Client: The target is cellulose synthase from Gammaproteobacteria: MTPDDLLDHYRTRSCAPQWRGFMRALCDELEHGLDEEDRARLMARLGERFAGDHPLPEVPTLDALQTAANAVWAPIEWGRAEFEEMEDRVLIRHFASPLAAAGGAGRPWLAAFLEGVYRAWFRAAGTASVLDVACTHADANHVDSFVLSRVS

The starting minibinder is: SLTELQTLFAILEQDDIPELPEDPEDEDYVVVRRPVRDRDGRYIYRYYLNRRTGRYYRVRRRRR

The two are predicted to dock like this:
Amino acid sequence: MTPDDLLDHYRTRSCAPQWRGFMRALCDELEHGLDEEDRARLMARLGERFAGDHPLPEVPTLDALQTAANAVWAPIEWGRAEFEEMEDRVLIRHFASPLAAAGGAGRPWLAAFLEGVYRAWFRAAGTASVLDVACTHADANHVDSFVLSRVS
Amino acid sequence: SLTELQTLFAILEQDDIPELPEDPEDEDYVVVRRPVRDRDGRYIYRYYLNRRTGRYYRVRRRRR
Repeated sequence: MTPDDLLDHYRTRSCAPQWRGFMRALCDELEHGLDEEDRARLMARLGERFAGDHPLPEVPTLDALQTAANAVWAPIEWGRAEFEEMEDRVLIRHFASPLAAAGGAGRPWLAAFLEGVYRAWFRAAGTASVLDVACTHADANHVDSFVLSRVS
Repeated sequence: SLTELQTLFAILEQDDIPELPEDPEDEDYVVVRRPVRDRDGRYIYRYYLNRRTGRYYRVRRRRR
């Protein structure tokens, strides 16, 4: 059994049984009824709503913002965030979210939920509209990756 | 004064970050932001703010 197999097993158990069937049916219906752009847009709006309901405190550093984000994720078992500062962007990696367990594997559009969360959190922390958050890799080796950078 | 986080955002928001001139008059320039590395770890970037103009500048230095 590889480390990826163990992580996948753990992620499967992260969706409460009473919700698993409903969440799967919801995501099946969205995939049948909406094109990919509309699904991603809906997910991002859900993420923005989630961030609005779970605001982060004002903090002076990126490391402190990461700690604040993880203070939201850890109690609800939604995985863990790592922010990495680079010369021209911030890399955002989200490990082990329950998205695939709840909504089904092979649905990269689900990662747009986290895109919306991080977009809203960074906006509230003070980014101007010339910066935006975009997904770069969805469900790649159990990680969803995003970048905060200038809009071209 | 801006926090480190606000300074990071301001730097990312500036559309062009020019190289700091060789031997600038340092009373106009103040060091801001922690040094950051590129993806390969080959270079370290330091950032300066020109207090008169509000523009950010960088210096790239090769790691040993």

All structures and binding changes discussed here come from computational prediction, not from experiments.

What consequence do the binder substitutions E4L, E13F, Q14F and P21E have together?

Consultant: Predicted binding becomes much weaker. In the parent, meaning the best design so far, E4 makes a backbone hydrogen bond with target P60, and E13 bonds to the backbone of target A128. Binder Q14 and P21 make little or no contact. The mutant cannot be placed reliably on the target, and no single substitution can be blamed.

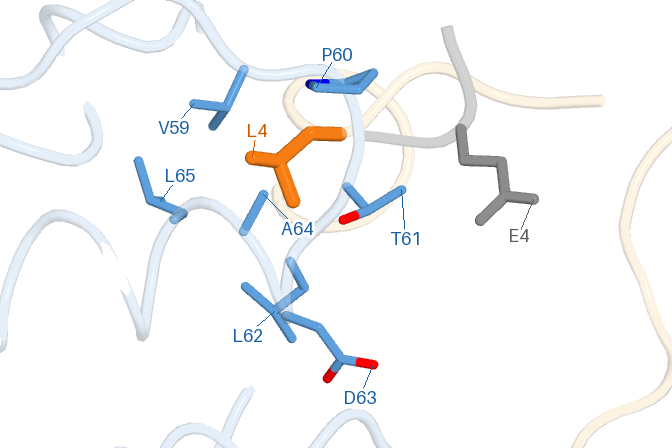
E4L overlaid on the parent's pose near target V59 to L65, with the old side chain gray, the new one orange and target residues blue. Dashes in these pictures mark polar contacts in a single prediction; a bond that most other predictions lack is treated as absent in the text.

Client: Does combining T3D, E13P, D15S and Y45E hurt or help?

Consultant: It hurts predicted binding badly. The parent's T3 rests on target P60, D15 grazes target R150, and Y45 hydrogen-bonds to target E87. The mutant has no dependable pose to compare. Proline at 13 may disturb the binder's first helix, but that is an inference.

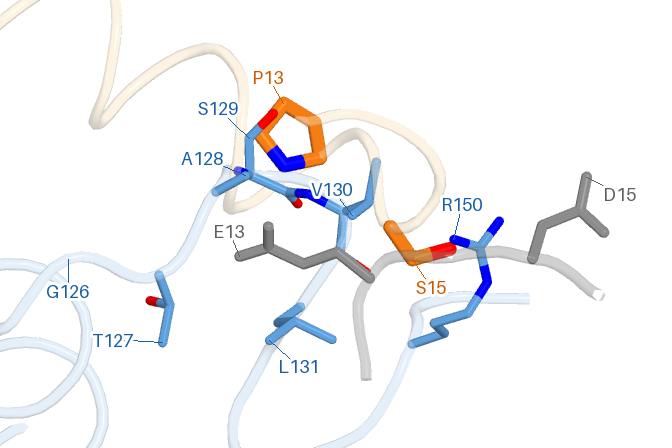
E13P and D15S overlaid on the parent's pose, beside target G126 to L131 and R150.

Client: If we introduce T3S, P21E, D23P and R37K, should the binder improve?

Consultant: Yes, improvement is expected, and this mutant becomes the parent. S3 lies against target P60 as threonine does, K37 brushes target M86 and E87, and positions 21 and 23 still lack stable contacts. Elsewhere, binder Q6 gains a hydrogen bond to the backbone of target A125. That may contribute, though no one substitution can take the credit.

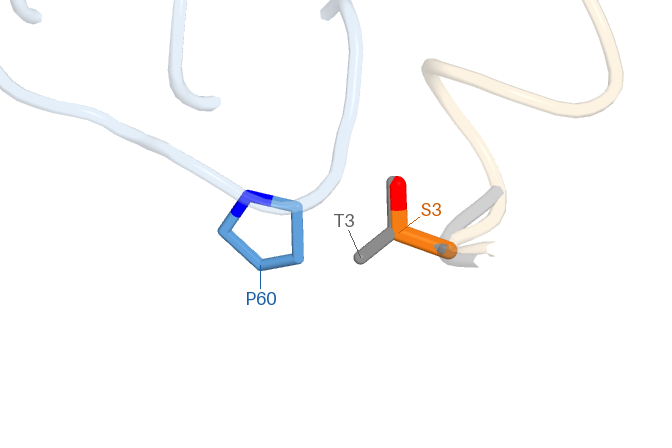
T3S beside target P60.

Client: Is Y47F predicted to improve on this parent?

Consultant: Yes, it is a predicted improvement and is carried forward. Y47, in the binder's second strand, hydrogen-bonds to the backbone of target E87. Phenylalanine lacks the hydroxyl and packs against E87 instead. A polar group must shed water to bond at an interface, and this one may not repay that cost.

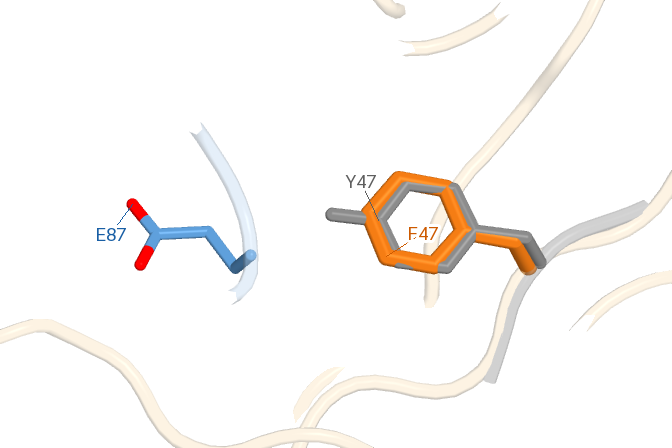
Y47F beside target E87.

Client: Should I expect V31Q to boost binding?

Consultant: No, expect essentially no change, so V31 stays. Neither valine nor glutamine keeps contact with the target from this spot in the first strand, which probably explains the tolerance.

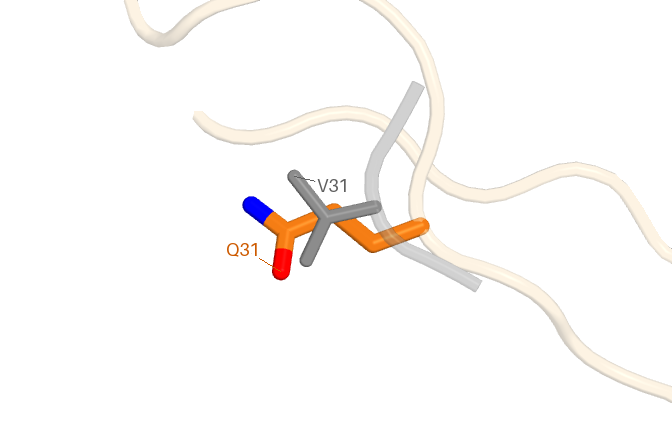
V31Q, with no target residue near enough to draw.

Client: What does V36M do to binding?

Consultant: Modelled binding becomes far weaker. V36 sits in a binder loop, nestled against target E85, M86 and E87. Methionine holds none of these contacts, and binder F47 also loses its packing on E87. The site seems to suit a compact, branched side chain better than a long, flexible one.

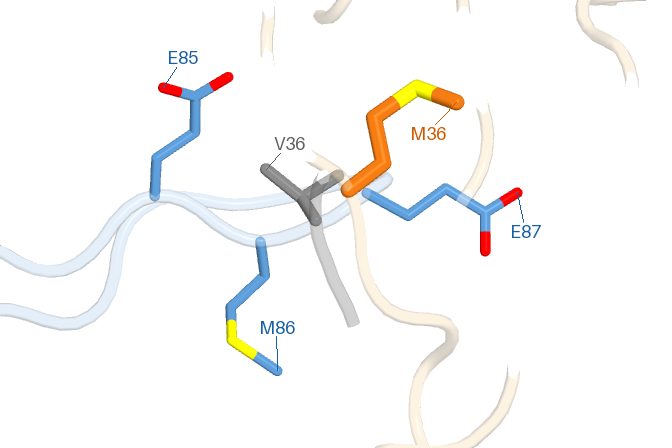
V36M with target E85, M86 and E87.

Client: Tell me whether L12M, E13F, V36S and Y45F together hurt or help.

Consultant: They hurt greatly in the prediction. In the binder helix, M12 trades target D88 for L148, while F13 loses the hydrogen bond to target A128 and the contact with L131. S36 touches only target E85, and F45 stays against target E87. Losses in both helix and loop plausibly add up, but their shares cannot be separated.

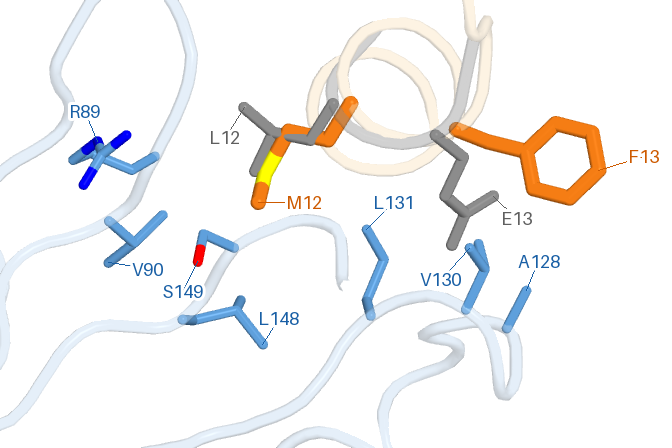
L12M and E13F among target R89, V90, A128, V130, L131 and L148.

Client: With E4D, L5Y, R34F and R39N, should we expect a better binder?

Consultant: No, expect a steep decline. D4 preserves the glutamate's contacts, but Y5 loses leucine's backbone bond to target P60 and its packing on L62, bonding to target V59 instead. F34 gives up salt bridges to target D63 and E85, and N39 only skims the surface. Removing a positive charge beside two acidic residues is one plausible cause, and altered helix packing is another.

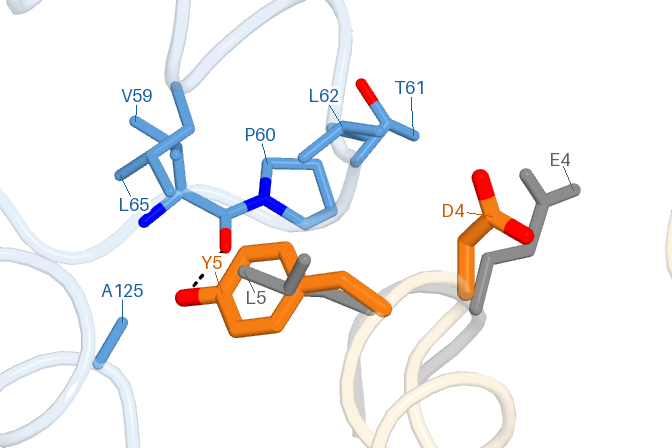
L5Y and E4D near target V59 to L62, L65 and A125.

Client: Is the mutant with L8V, L12Y, D38Y and Y45F predicted to beat the parent?

Consultant: No, it is a large predicted step backward. The shorter V8 no longer reaches target L62. Y12 adds hydrogen bonds to the backbone of target M86 and R89, Y38 finds no lasting partner, and F45 still meets target E87. The extra bonds apparently fail to offset the other changes, perhaps because the helix fits less well.

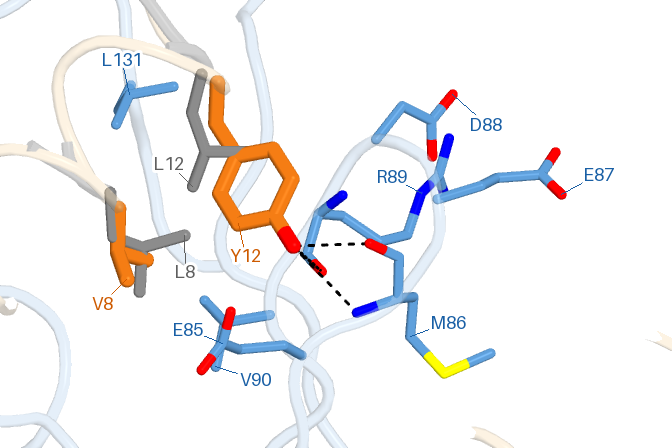
L12Y and L8V with target E85 to V90 and L131.

Client: Is R39D likely to give a boost?

Consultant: No, expect about the same binding, so R39 remains. This loop arginine lies close to the like charge of target R89, and aspartate turns that pairing into a salt bridge. However, binder K37 loses its backbone bond with target E87, and binder F47 its packing there. The gains and losses may cancel.

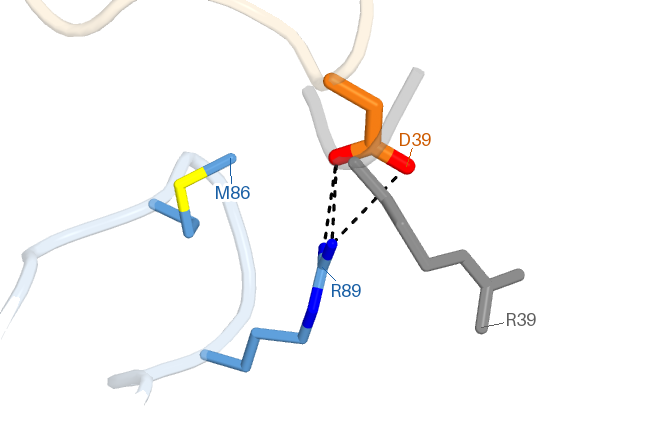
R39D beside target M86 and R89.

Client: What follows from L5F, F9L, Y45F and R58V?

Consultant: Binding is predicted to become much weaker. F5 reaches further, adding target L65, F122 and A125, while L9 loses the hold that F9 has on the latter two. F45 keeps its contact with target E87, and V58 loses a marginal one. The hydrophobic patch may need a ring at binder position 9, although this mutant does not isolate that.

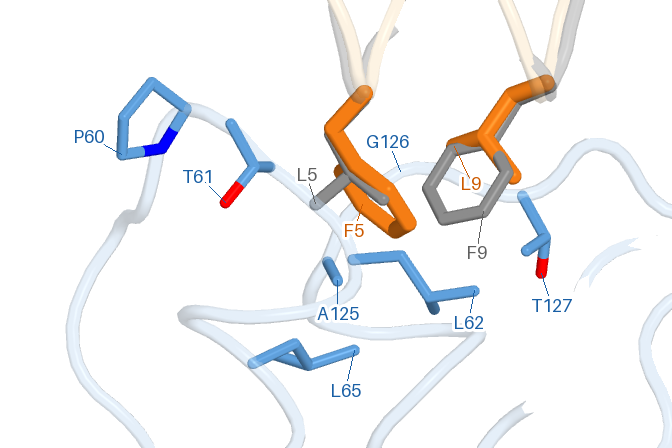
L5F and F9L near target P60 to L62, L65 and A125 to T127.

Client: Does E13W alone help or hurt?

Consultant: It hurts computed binding. E13 hydrogen-bonds to the backbone of target A128 and, through its own backbone, to target R150. Tryptophan loses both links and bonds to target T127, while still lying against V130 and L131. Glutamate's polar contacts seem to be worth more here than added bulk.

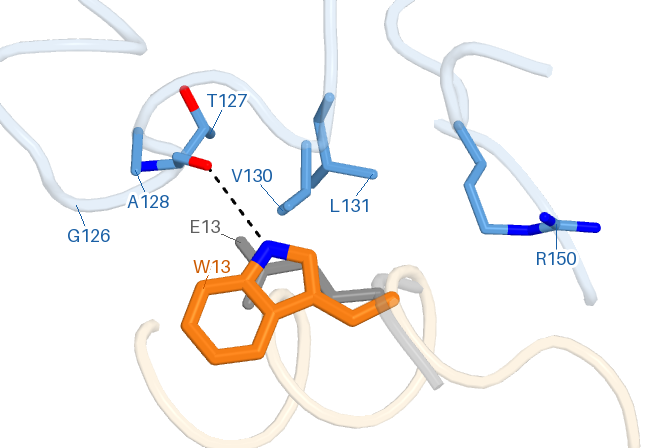
E13W with target G126 to A128, V130, L131 and R150.

Client: If we make L12I, R33G, K37L and F47L, should binding improve?

Consultant: No, expect a severe decline. In the parent, L12 contacts target D88, R89 and L131, while binder R33, K37 and F47 all engage target E87. The mutant yields no trustworthy placement, so its contacts cannot tell us which substitution matters.

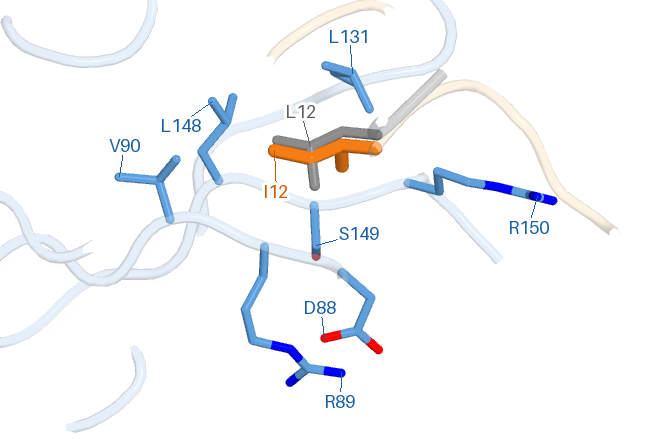
L12I near target D88 to V90, L131 and L148 to R150.

Client: Is R33Y predicted to be an advance on the parent?

Consultant: Yes, an improvement is predicted, making this the new parent. In the binder loop, R33 forms a salt bridge with target E85 and hydrogen bonds to the backbone of M86 and E87. Tyrosine exchanges these for packing against E85, and binder R39 gains a backbone bond to E87. Perhaps the ring lets the loop settle better. It also suggests that the arginine's bonds are dispensable.

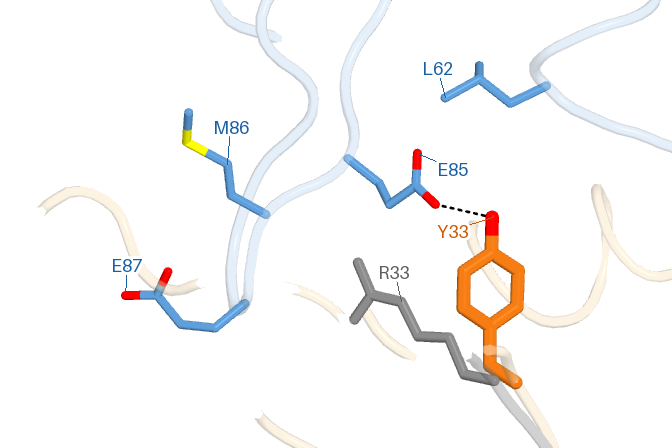
R33Y with target L62, E85, M86 and E87.

Client: Should I expect a boost from L5I?

Consultant: No, expect no real change, and L5 is retained. Isoleucine keeps the backbone bond to target P60 and the contacts with T61 and L62, adding packing on P60 and L65. Either aliphatic side chain appears adequate at this helix position.

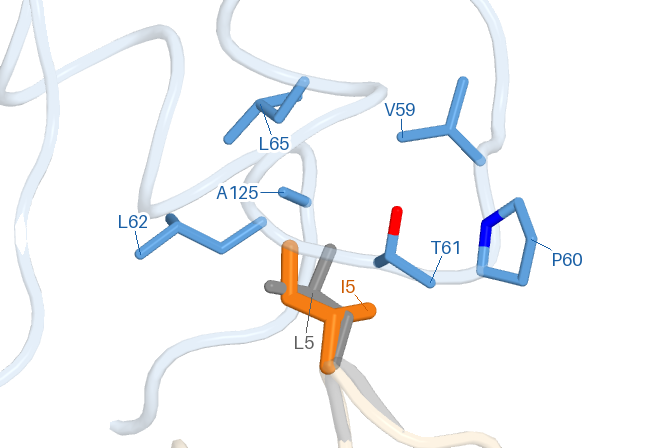
L5I beside target V59 to L62, L65 and A125.

Client: What consequence does L12V have?

Consultant: Predicted binding becomes far weaker. Valine touches target D88, R89 and L131, just as leucine does, but contacts disappear elsewhere: binder Y33 with target E85, binder R34 with target D63, and binder R39's backbone bond with target E87. Valine is shorter and less suited to a helix, so it may shift how the whole binder sits.

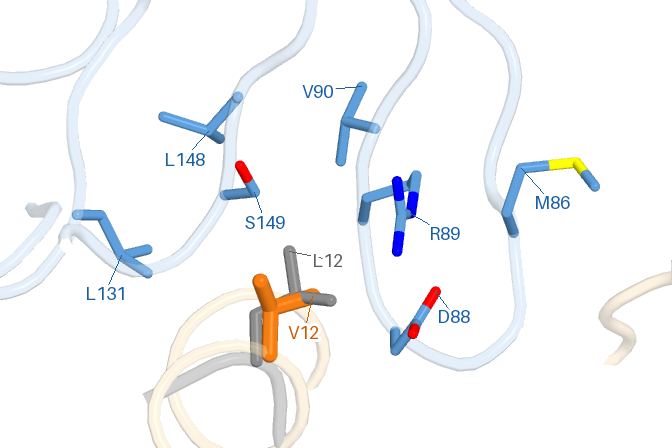
L12V among target M86, D88 to V90, L131 and L148.

Client: Which design comes out best overall?

Consultant: The one carrying T3S, P21E, D23P, R33Y, R37K and Y47F. It is predicted to bind far better than the start, with a confidently modelled interface. Its sequence is: SLSELQTLFAILEQDDIPELEEPPEDEDYVVVYRPVKDRDGRYIYRFYLNRRTGRYYRVRRRRR

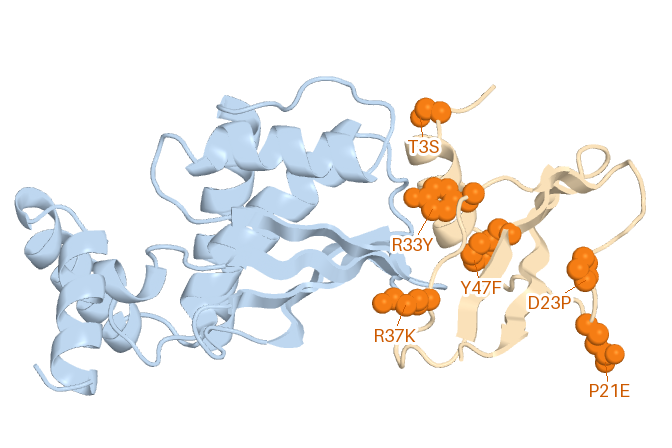
The final complex, with the target pale blue, the binder pale orange and the substituted side chains as orange spheres.

Client: So what does this target want from a binder?

Consultant: The predictions favor two contact regions. The first is a binder helix with a hydrophobic face: leucine or isoleucine at 5 against target T61 and L62, leucine at 8 against L62 and E85, phenylalanine at 9 against F122 and A125, and leucine at 12 against D88, R89 and L131. Backbone bonds to target P60 hold one end, and glutamate at 13 bonds to target A128 and R150 at the other. The preferences at 8 and 9 are less certain, since they rest on combined substitutions.

The second is a binder loop and strand covering target E84 to R89. Although this stretch is acidic, the predictions reward packing here, with tyrosine at 33, a compact valine at 36 and phenylalanine at 47. Binder R34 and K37 add salt bridges, though their individual worth is untested, while position 31 tolerates glutamine and 39 tolerates aspartate.

The predictions argue against valine at 12, tryptophan at 13 and methionine at 36, and every mutant combining helix substitutions with other changes fares badly. They also warn against judging a substitution by one new hydrogen bond or salt bridge, because its value seems to depend on whether the rest of the interface stays in place.